User: The target is a DUF1330 domain-containing protein from Tritonibacter litoralis: MPVTVMAVTSVNEENPEALSTYLYLTTPLIHQAGGRVVRSYTVKHSLEGGDQAQTVTLIEYPSQDVVDRLFNSSEYAAIRPIREQAFCNYQVSIVE

The starting design is a 90-residue minibinder: GQDDNVETILKLFKRLTESQAKKKIYKLFYFRAVNDKKISKKLSKNKEFKKKVKKVFKKLEKISKLEKIKEAFRELSKIFDEYGFPIAFV

Folding the sequences together gives this model.
Amino acid sequence: MPVTVMAVTSVNEENPEALSTYLYLTTPLIHQAGGRVVRSYTVKHSLEGGDQAQTVTLIEYPSQDVVDRLFNSSEYAAIRPIREQAFCNYQVSIVE
Amino acid sequence: GQDDNVETILKLFKRLTESQAKKKIYKLFYFRAVNDKKISKKLSKNKEFKKKVKKVFKKLEKISKLEKIKEAFRELSKIFDEYGFPIAFV
Repeated sequence: MPVTVMAVTSVNEENPEALSTYLYLTTPLIHQAGGRVVRSYTVKHSLEGGDQAQTVTLIEYPSQDVVDRLFNSSEYAAIRPIREQAFCNYQVSIVE
Repeated sequence: GQDDNVETILKLFKRLTESQAKKKIYKLFYFRAVNDKKISKKLSKNKEFKKKVKKVFKKLEKISKLEKIKEAFRELSKIFDEYGFPIAFV
């Protein structure tokens, strides 16, 4: 069964090289796992709660198994330190 | 949508020299195309995709102004999106 992954991110504008490196390293992994961007949104302004600029990205994968393998892979683990530098906030979830 | 991700990245270009901005475009589009089997396969099988991408890179070689470099980034992003490869933060 296809699953949708929701990534909620706030870019760290203090480290633009980390963002570009993160995109370079993760994009082929997402494609190899069969991920397809369904839609993305950038928060224009918050009505309540937070003031932080955020992007919401929805990516569909063919199954939960491929998502689990991607995020548990050694390739993705090696990328996590770059992710921590690229984003001030990062959340990724399977949604329905 | 995907234009919002592109504009987020372009905000970061204001801190770059022209040379650094070109290197980032090469990293995000040219090297991605080489290292991503789905993109490289689409480029090899679809002459129009390949032609559009090559045309922008040919222009980029001669561009020196940062605003024109940012427009090349937008153009490449749009072409890649049209063929199924939008920029996404994951």

Where does it sit?

Advisor: The site spans a helical stretch of the target, from Pro16 to His31, and nearby strands carrying Val11, Val37, Thr55 and Thr57. The binder meets it mainly with its first two helices and its C-terminal tail. Every structure and binding outcome here is computed, not measured.

User: Take each mutation against the incumbent, the best design so far. Does F89R make a better or a worse binder?

Advisor: A worse one, by prediction. Phe89, in the binder's tail, rests against target Val11, Leu23, Thr55 and Phe87, and its backbone hydrogen-bonds to Thr57. With arginine, the binder cannot be placed reliably. A charge probably suits this largely nonpolar pocket poorly.

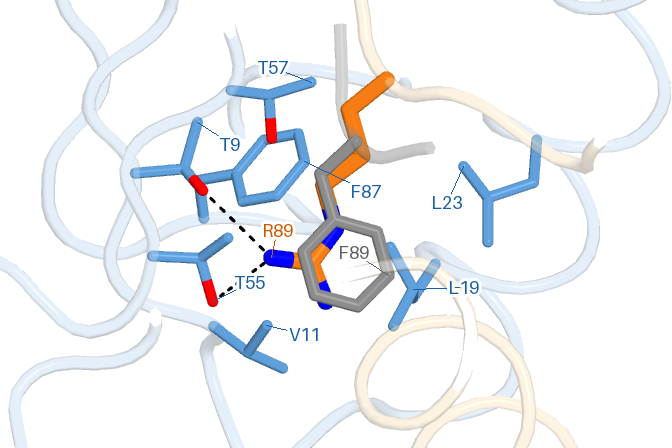
F89R near target Val11, Leu23 and Phe87, with the old side chain gray, the new one orange and target residues blue. These views use one predicted model apiece and draw its polar contacts as dashes; the text counts only contacts that most of the models share.

User: Before I order L12R, does it hurt binding?

Advisor: Yes, predicted binding suffers. Leu12, on the binder's first helix, lies against target Glu13 and Pro16. Arginine might pair with the glutamate, but no dependable pose emerges. Nonpolar contact seems to matter more here.

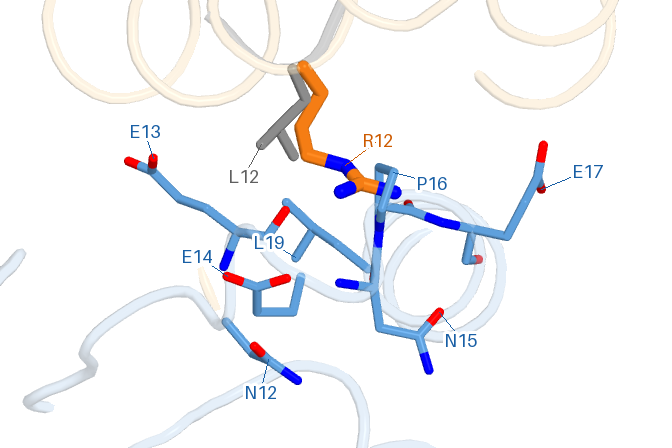
L12R, laid onto the earlier design's pose, near target Glu13 and Pro16.

User: Summarise the binding consequence of K27N.

Advisor: Reduced binding is predicted. Lys27, on the binder's second helix, hydrogen-bonds to target Thr21 and leans on target Tyr24. The variant's placement is uncertain; asparagine may be too short to do both jobs.

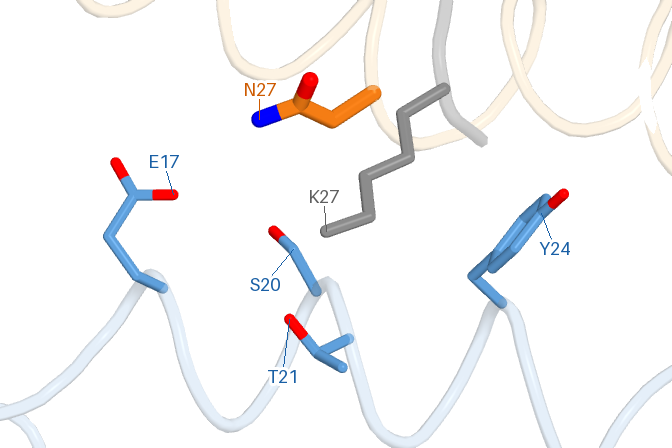
K27N near target Thr21 and Tyr24.

User: Does N5K+F89Y hold onto the target as well as before?

Advisor: No, it is expected to hold less well, and its pose is unresolved. Binder Asn5, on the first helix, only grazes target Ser40, Thr42 and Thr55. Tyrosine at 89 may push a hydroxyl into the nonpolar pocket, but either mutation could be responsible.

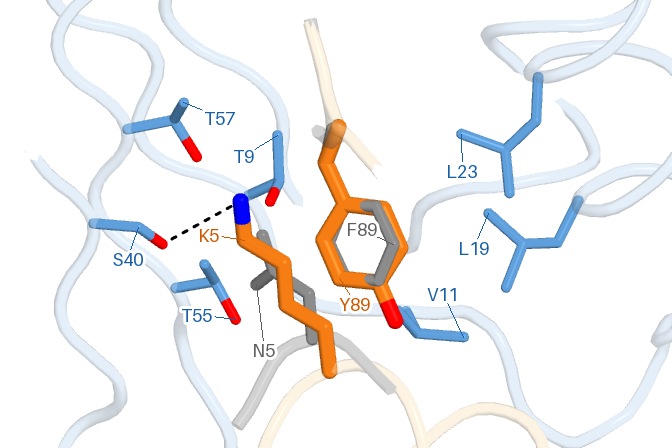
N5K+F89Y near target Val11, Leu23, Ser40 and Thr55.

User: How does A88V+V90A fare against the incumbent?

Advisor: It fares better in the predictions and becomes the incumbent. In the binder's tail, Ala88 only brushes the target, whereas Val88 packs against target Val37 and Thr57. Ala90 gives up valine's contacts with target Ile30 and Ile59 but keeps the backbone hydrogen bonds to Tyr22 and Tyr90. Redistributing bulk may seat the tail better, though this round cannot separate the mutations.

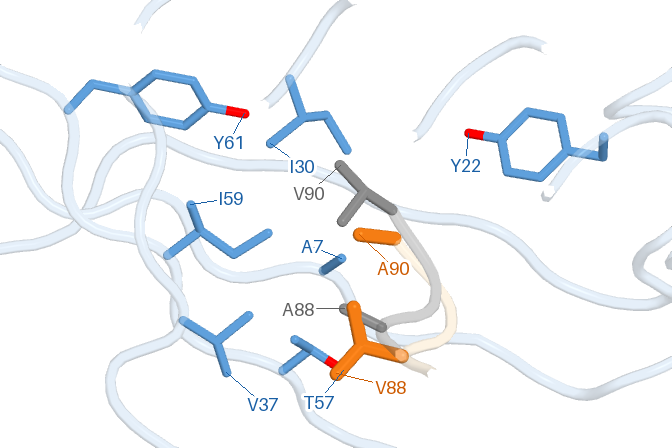
A88V+V90A near target Ile30, Val37, Thr57 and Ile59.

User: Is the binder better or worse with K11V+R32I?

Advisor: Far worse, as modelled, with no trustworthy pose. Binder Lys11, on the first helix, forms a salt bridge with target Glu13, and Arg32, on the second, rests on target Thr27. Both long, charged side chains become branched, nonpolar ones, so the cause could lie at either position.

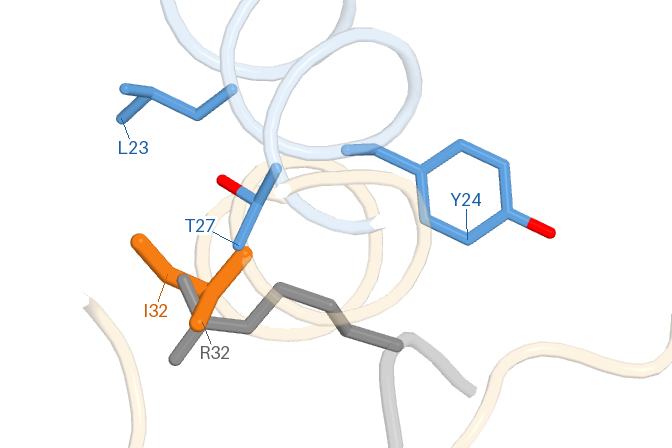
R32I, laid onto the earlier design's pose, near target Tyr24 and Thr27.

User: Before K24Y goes on the order sheet, does it hurt?

Advisor: No, it is predicted to help greatly, and it is carried forward. Lys24, on the binder's second helix, makes a salt bridge with target Glu17 and a hydrogen bond to Ser20. Tyrosine instead packs on target Pro16 and Ser20 and hydrogen-bonds to their backbone.

Elsewhere, binder Leu12 gains target Val11, Leu16 gains Pro16, and Lys27 bonds to Ser20, while the Asp4 bond to Thr42 and the Lys11 bridge to Glu13 disappear. A ring lying against the helix seems worth more than exposed charge pairs.

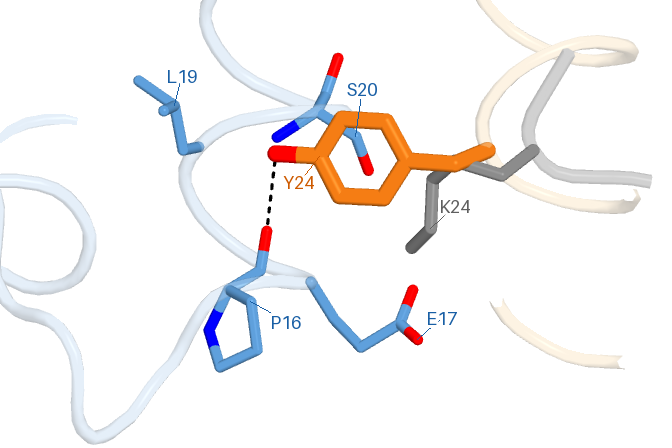
K24Y near target Pro16, Glu17 and Ser20.

User: Sum up what D36Q does to binding.

Advisor: It reduces predicted binding. Asp36, in a binder loop, by now only skims target Pro28, and glutamine makes no lasting contact. Binder Lys27 gains a salt bridge to target Glu17, but Phe89 loses target Leu19 and Phe87. The effect may be indirect, through a loosened tail.

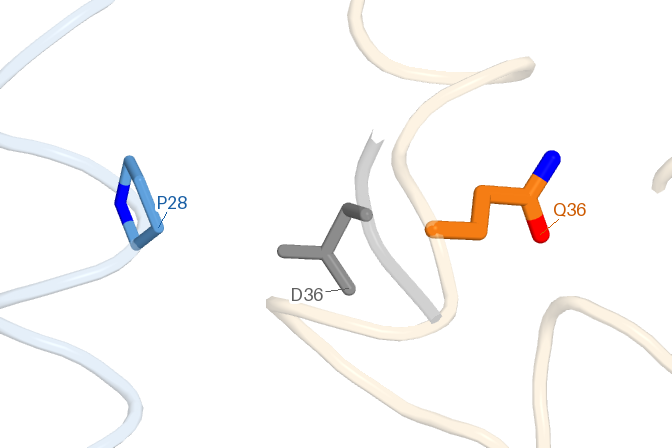
D36Q near target Pro28.

User: Does I87L hold on as well as the incumbent?

Advisor: Yes, and even better by prediction, so it takes over. In the binder's tail, Ile87 packs against target Leu23, while leucine just brushes Thr27. These contacts do not explain the gain.

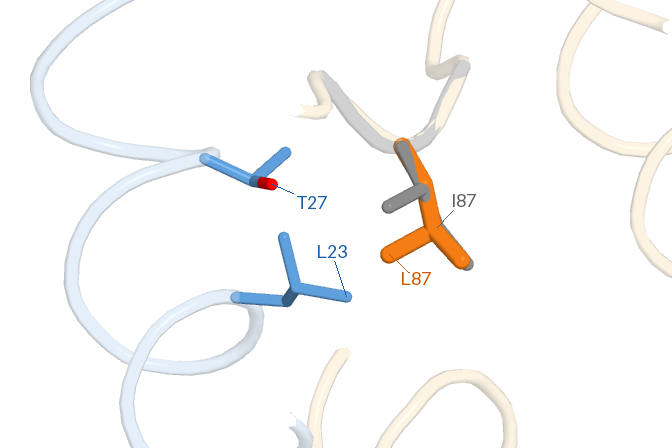
I87L near target Leu23 and Thr27.

User: How does A90V fare?

Advisor: It fares worse in the model. Restoring the binder's terminal valine keeps the backbone bonds and adds target Ile30 to the Ile59 contact that alanine now makes. Binder Asp4 and Thr8 also gain packing. However, Phe89 loses its backbone bond to target Thr57, and Arg32 leaves Thr27. The extra bulk may displace the tail, which suggests alanine contributes to the earlier paired gain.

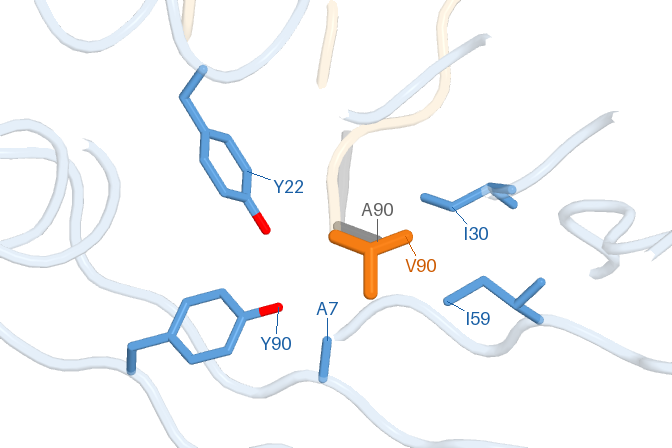
A90V near target Tyr22, Ile30, Ile59 and Tyr90.

User: Would I9V+Q20L make a better or a worse binder?

Advisor: A much worse one, computationally. Ile9, on the binder's first helix, packs against target Leu23; the shorter valine only grazes Leu19. On the second helix, Gln20 skims target Glu17, and leucine finds no steady partner. Despite some new contacts, binder Gly1, Gln2 and Leu12 lose target Ser40, Val37 and Leu19, respectively. The first helix may shift, but neither mutation is isolated.

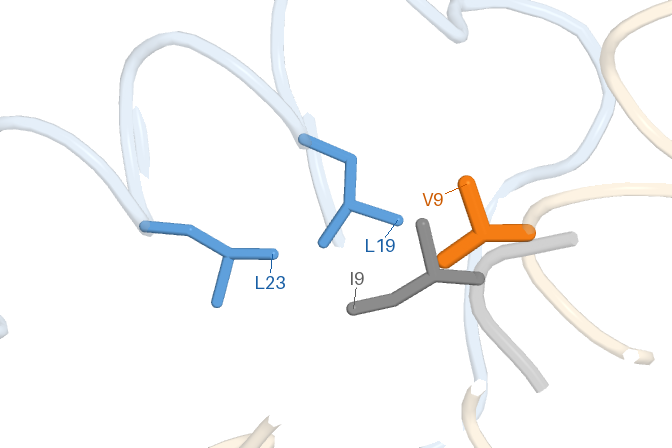
I9V near target Leu19 and Leu23.

User: If I order F89S, does binding suffer?

Advisor: Yes, it is expected to. Serine keeps the backbone bond to target Thr57 but abandons phenylalanine's packing on Val11, Leu19, Leu23, Thr55 and Phe87. Binder Ala90 picks up Thr57, while Arg15 loses its salt bridge to target Glu14 and Arg32 loses Thr27. The backbone bond apparently cannot replace nonpolar contact.

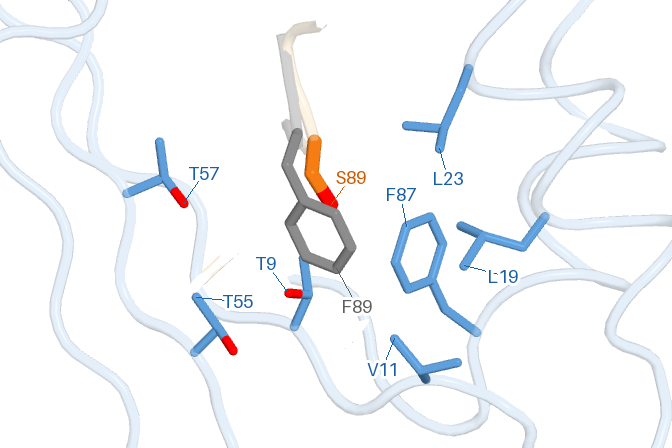
F89S near target Val11, Leu19, Leu23, Thr57 and Phe87.

User: What is the binding consequence of V88R?

Advisor: Sharply reduced binding is predicted. Binder Val88 now packs on target Ile30 and His31, its backbone bonded to Thr27. Arginine keeps all this and adds hydrogen bonds to His31 and the Gly35 backbone. Yet binder Pro86 loses both its backbone bond and its packing with His31, and Arg32 loses Thr27. The long side chain may gain its bonds at its neighbours' expense.

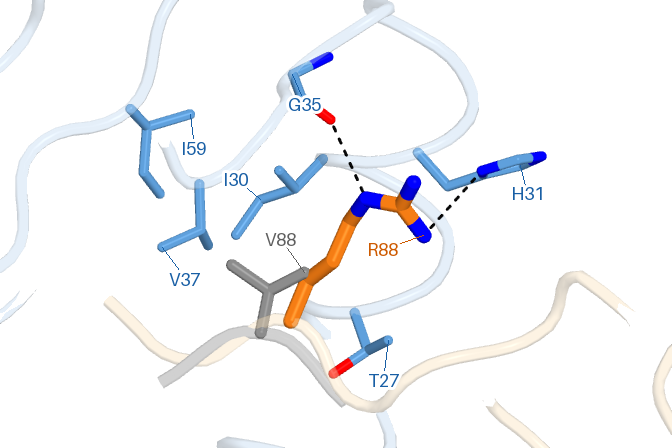
V88R near target Thr27, Ile30, His31 and Gly35.

User: Does D4P+K38L hold the target just as well?

Advisor: No, its modelled hold is weaker. On the binder's first helix, proline packs against target Ser40, Tyr41 and Thr42, which Asp4 only brushes. Position 38, on the third helix, has no steady contact either way. Binder Asn5 and Thr8 gain contacts, but Gly1 loses Ser40, Gln2 loses Val37 and Leu12 loses Leu19. Proline may reshape the N-terminus, though K38L could also contribute.

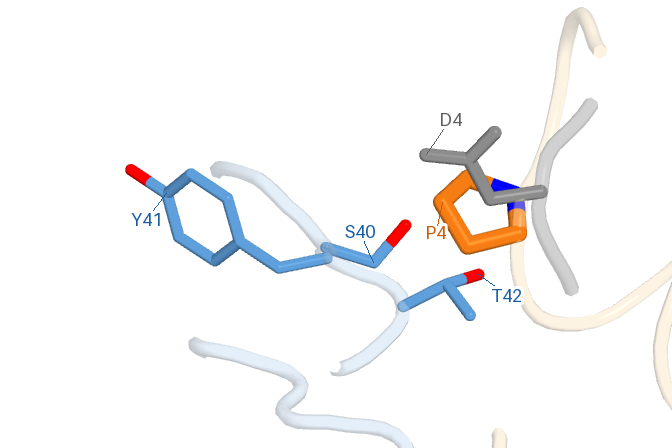
D4P near target Ser40, Tyr41 and Thr42.

User: How does F89V compare with the incumbent?

Advisor: It fares about equally in the predictions, so Phe89 stays. Valine keeps the packing on target Leu23 and the backbone bond to Thr57, dropping the other pocket contacts. Set beside serine and arginine, this suggests nonpolar character matters more than an aromatic ring.

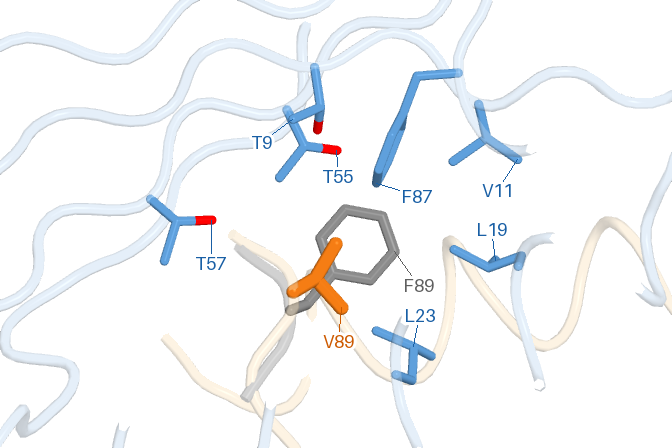
F89V near target Val11, Leu23, Thr57 and Phe87.

User: Is L28N+L87H a better or a worse binder?

Advisor: Far worse, by prediction. Leu28, on the binder's second helix, covers target Ser20, Leu23 and Tyr24; asparagine offers only a hydrogen bond to Ser20. His87 touches the target lightly, as leucine does. Binder Tyr24 also loses target Pro16, Lys27 its bond to Ser20, and Pro86 its packing on His31. Lost nonpolar cover at 28 is a plausible cause, but histidine may share the blame.

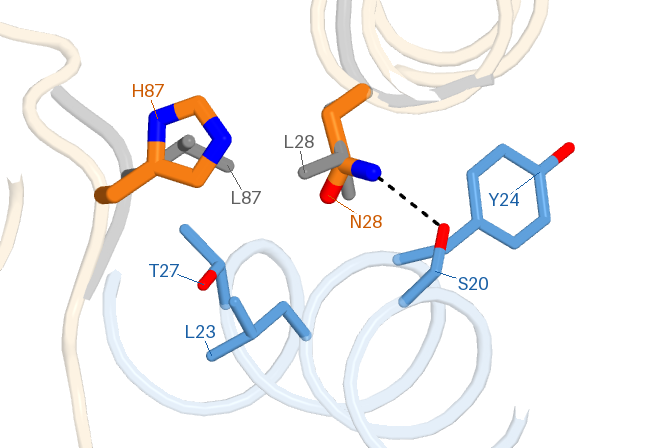
L28N+L87H near target Ser20, Leu23, Tyr24 and Thr27.

User: Before I order K14S, does it hurt?

Advisor: No, it is predicted to be essentially neutral, and the incumbent stands. Lys14, on the binder's first helix, only grazes target Glu13, and serine makes no stable contact. There seems to be little to lose here.

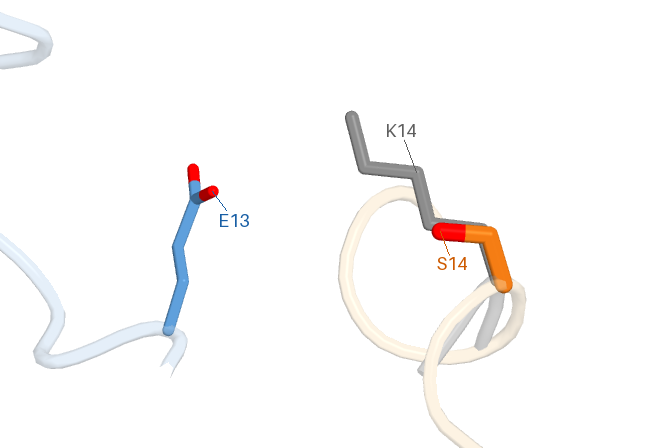
K14S near target Glu13.

User: Summarise the effect of K27A on binding.

Advisor: Predicted binding falls steeply. Binder Lys27 hydrogen-bonds to target Ser20 and Thr21 and packs on Ser20 and Tyr24; alanine keeps only faint contact. Binder Arg15 and Val88 gain contacts, but Arg32 loses target Thr27 and Pro86 its packing on His31. Together with K27N, this suggests the position needs both reach and a polar tip.

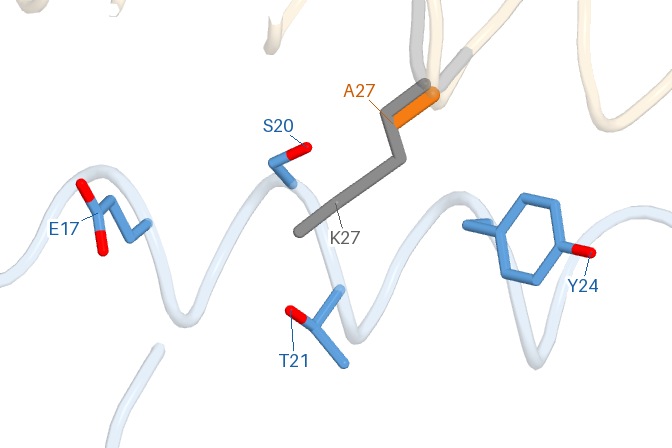
K27A near target Ser20, Thr21 and Tyr24.

User: Which design comes out best overall?

Advisor: The one carrying K24Y+I87L+A88V+V90A, predicted to bind far better than the start, with a confidently modelled interface: GQDDNVETILKLFKRLTESQAKKYIYKLFYFRAVNDKKISKKLSKNKEFKKKVKKVFKKLEKISKLEKIKEAFRELSKIFDEYGFPLVFA

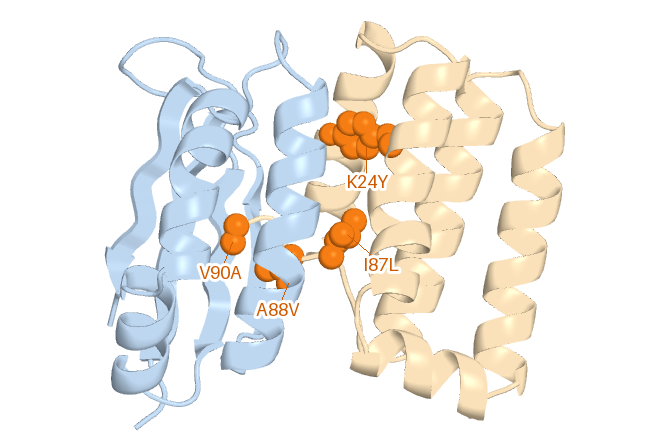
The whole final complex, target pale blue and binder pale orange, with side chains that differ from the start as orange spheres.

User: What does this target want from a binder?

Advisor: Along the target's helix, the predictions favor tyrosine at binder position 24, against Pro16 and Ser20, and lysine at 27, reaching Ser20 and Thr21. They favor nonpolar packing from binder Leu12 near target Pro16, and probably from Ile9 and Leu28 on target Leu23, although those two only change in paired mutations.

In the binder's tail, they favor leucine at 87, a compact valine at 88, a nonpolar residue at 89, whether phenylalanine or valine, and a small alanine at 90. This arrangement supports backbone hydrogen bonds to target Tyr22, Thr27, His31, Thr57 and Tyr90.

They disfavor arginine at binder positions 12, 88 and 89, serine at 89, a shorter side chain at 27, glutamine for Asp36 and extra bulk at 90. Added contacts at one position are a poor guide when the binder loses its grip elsewhere.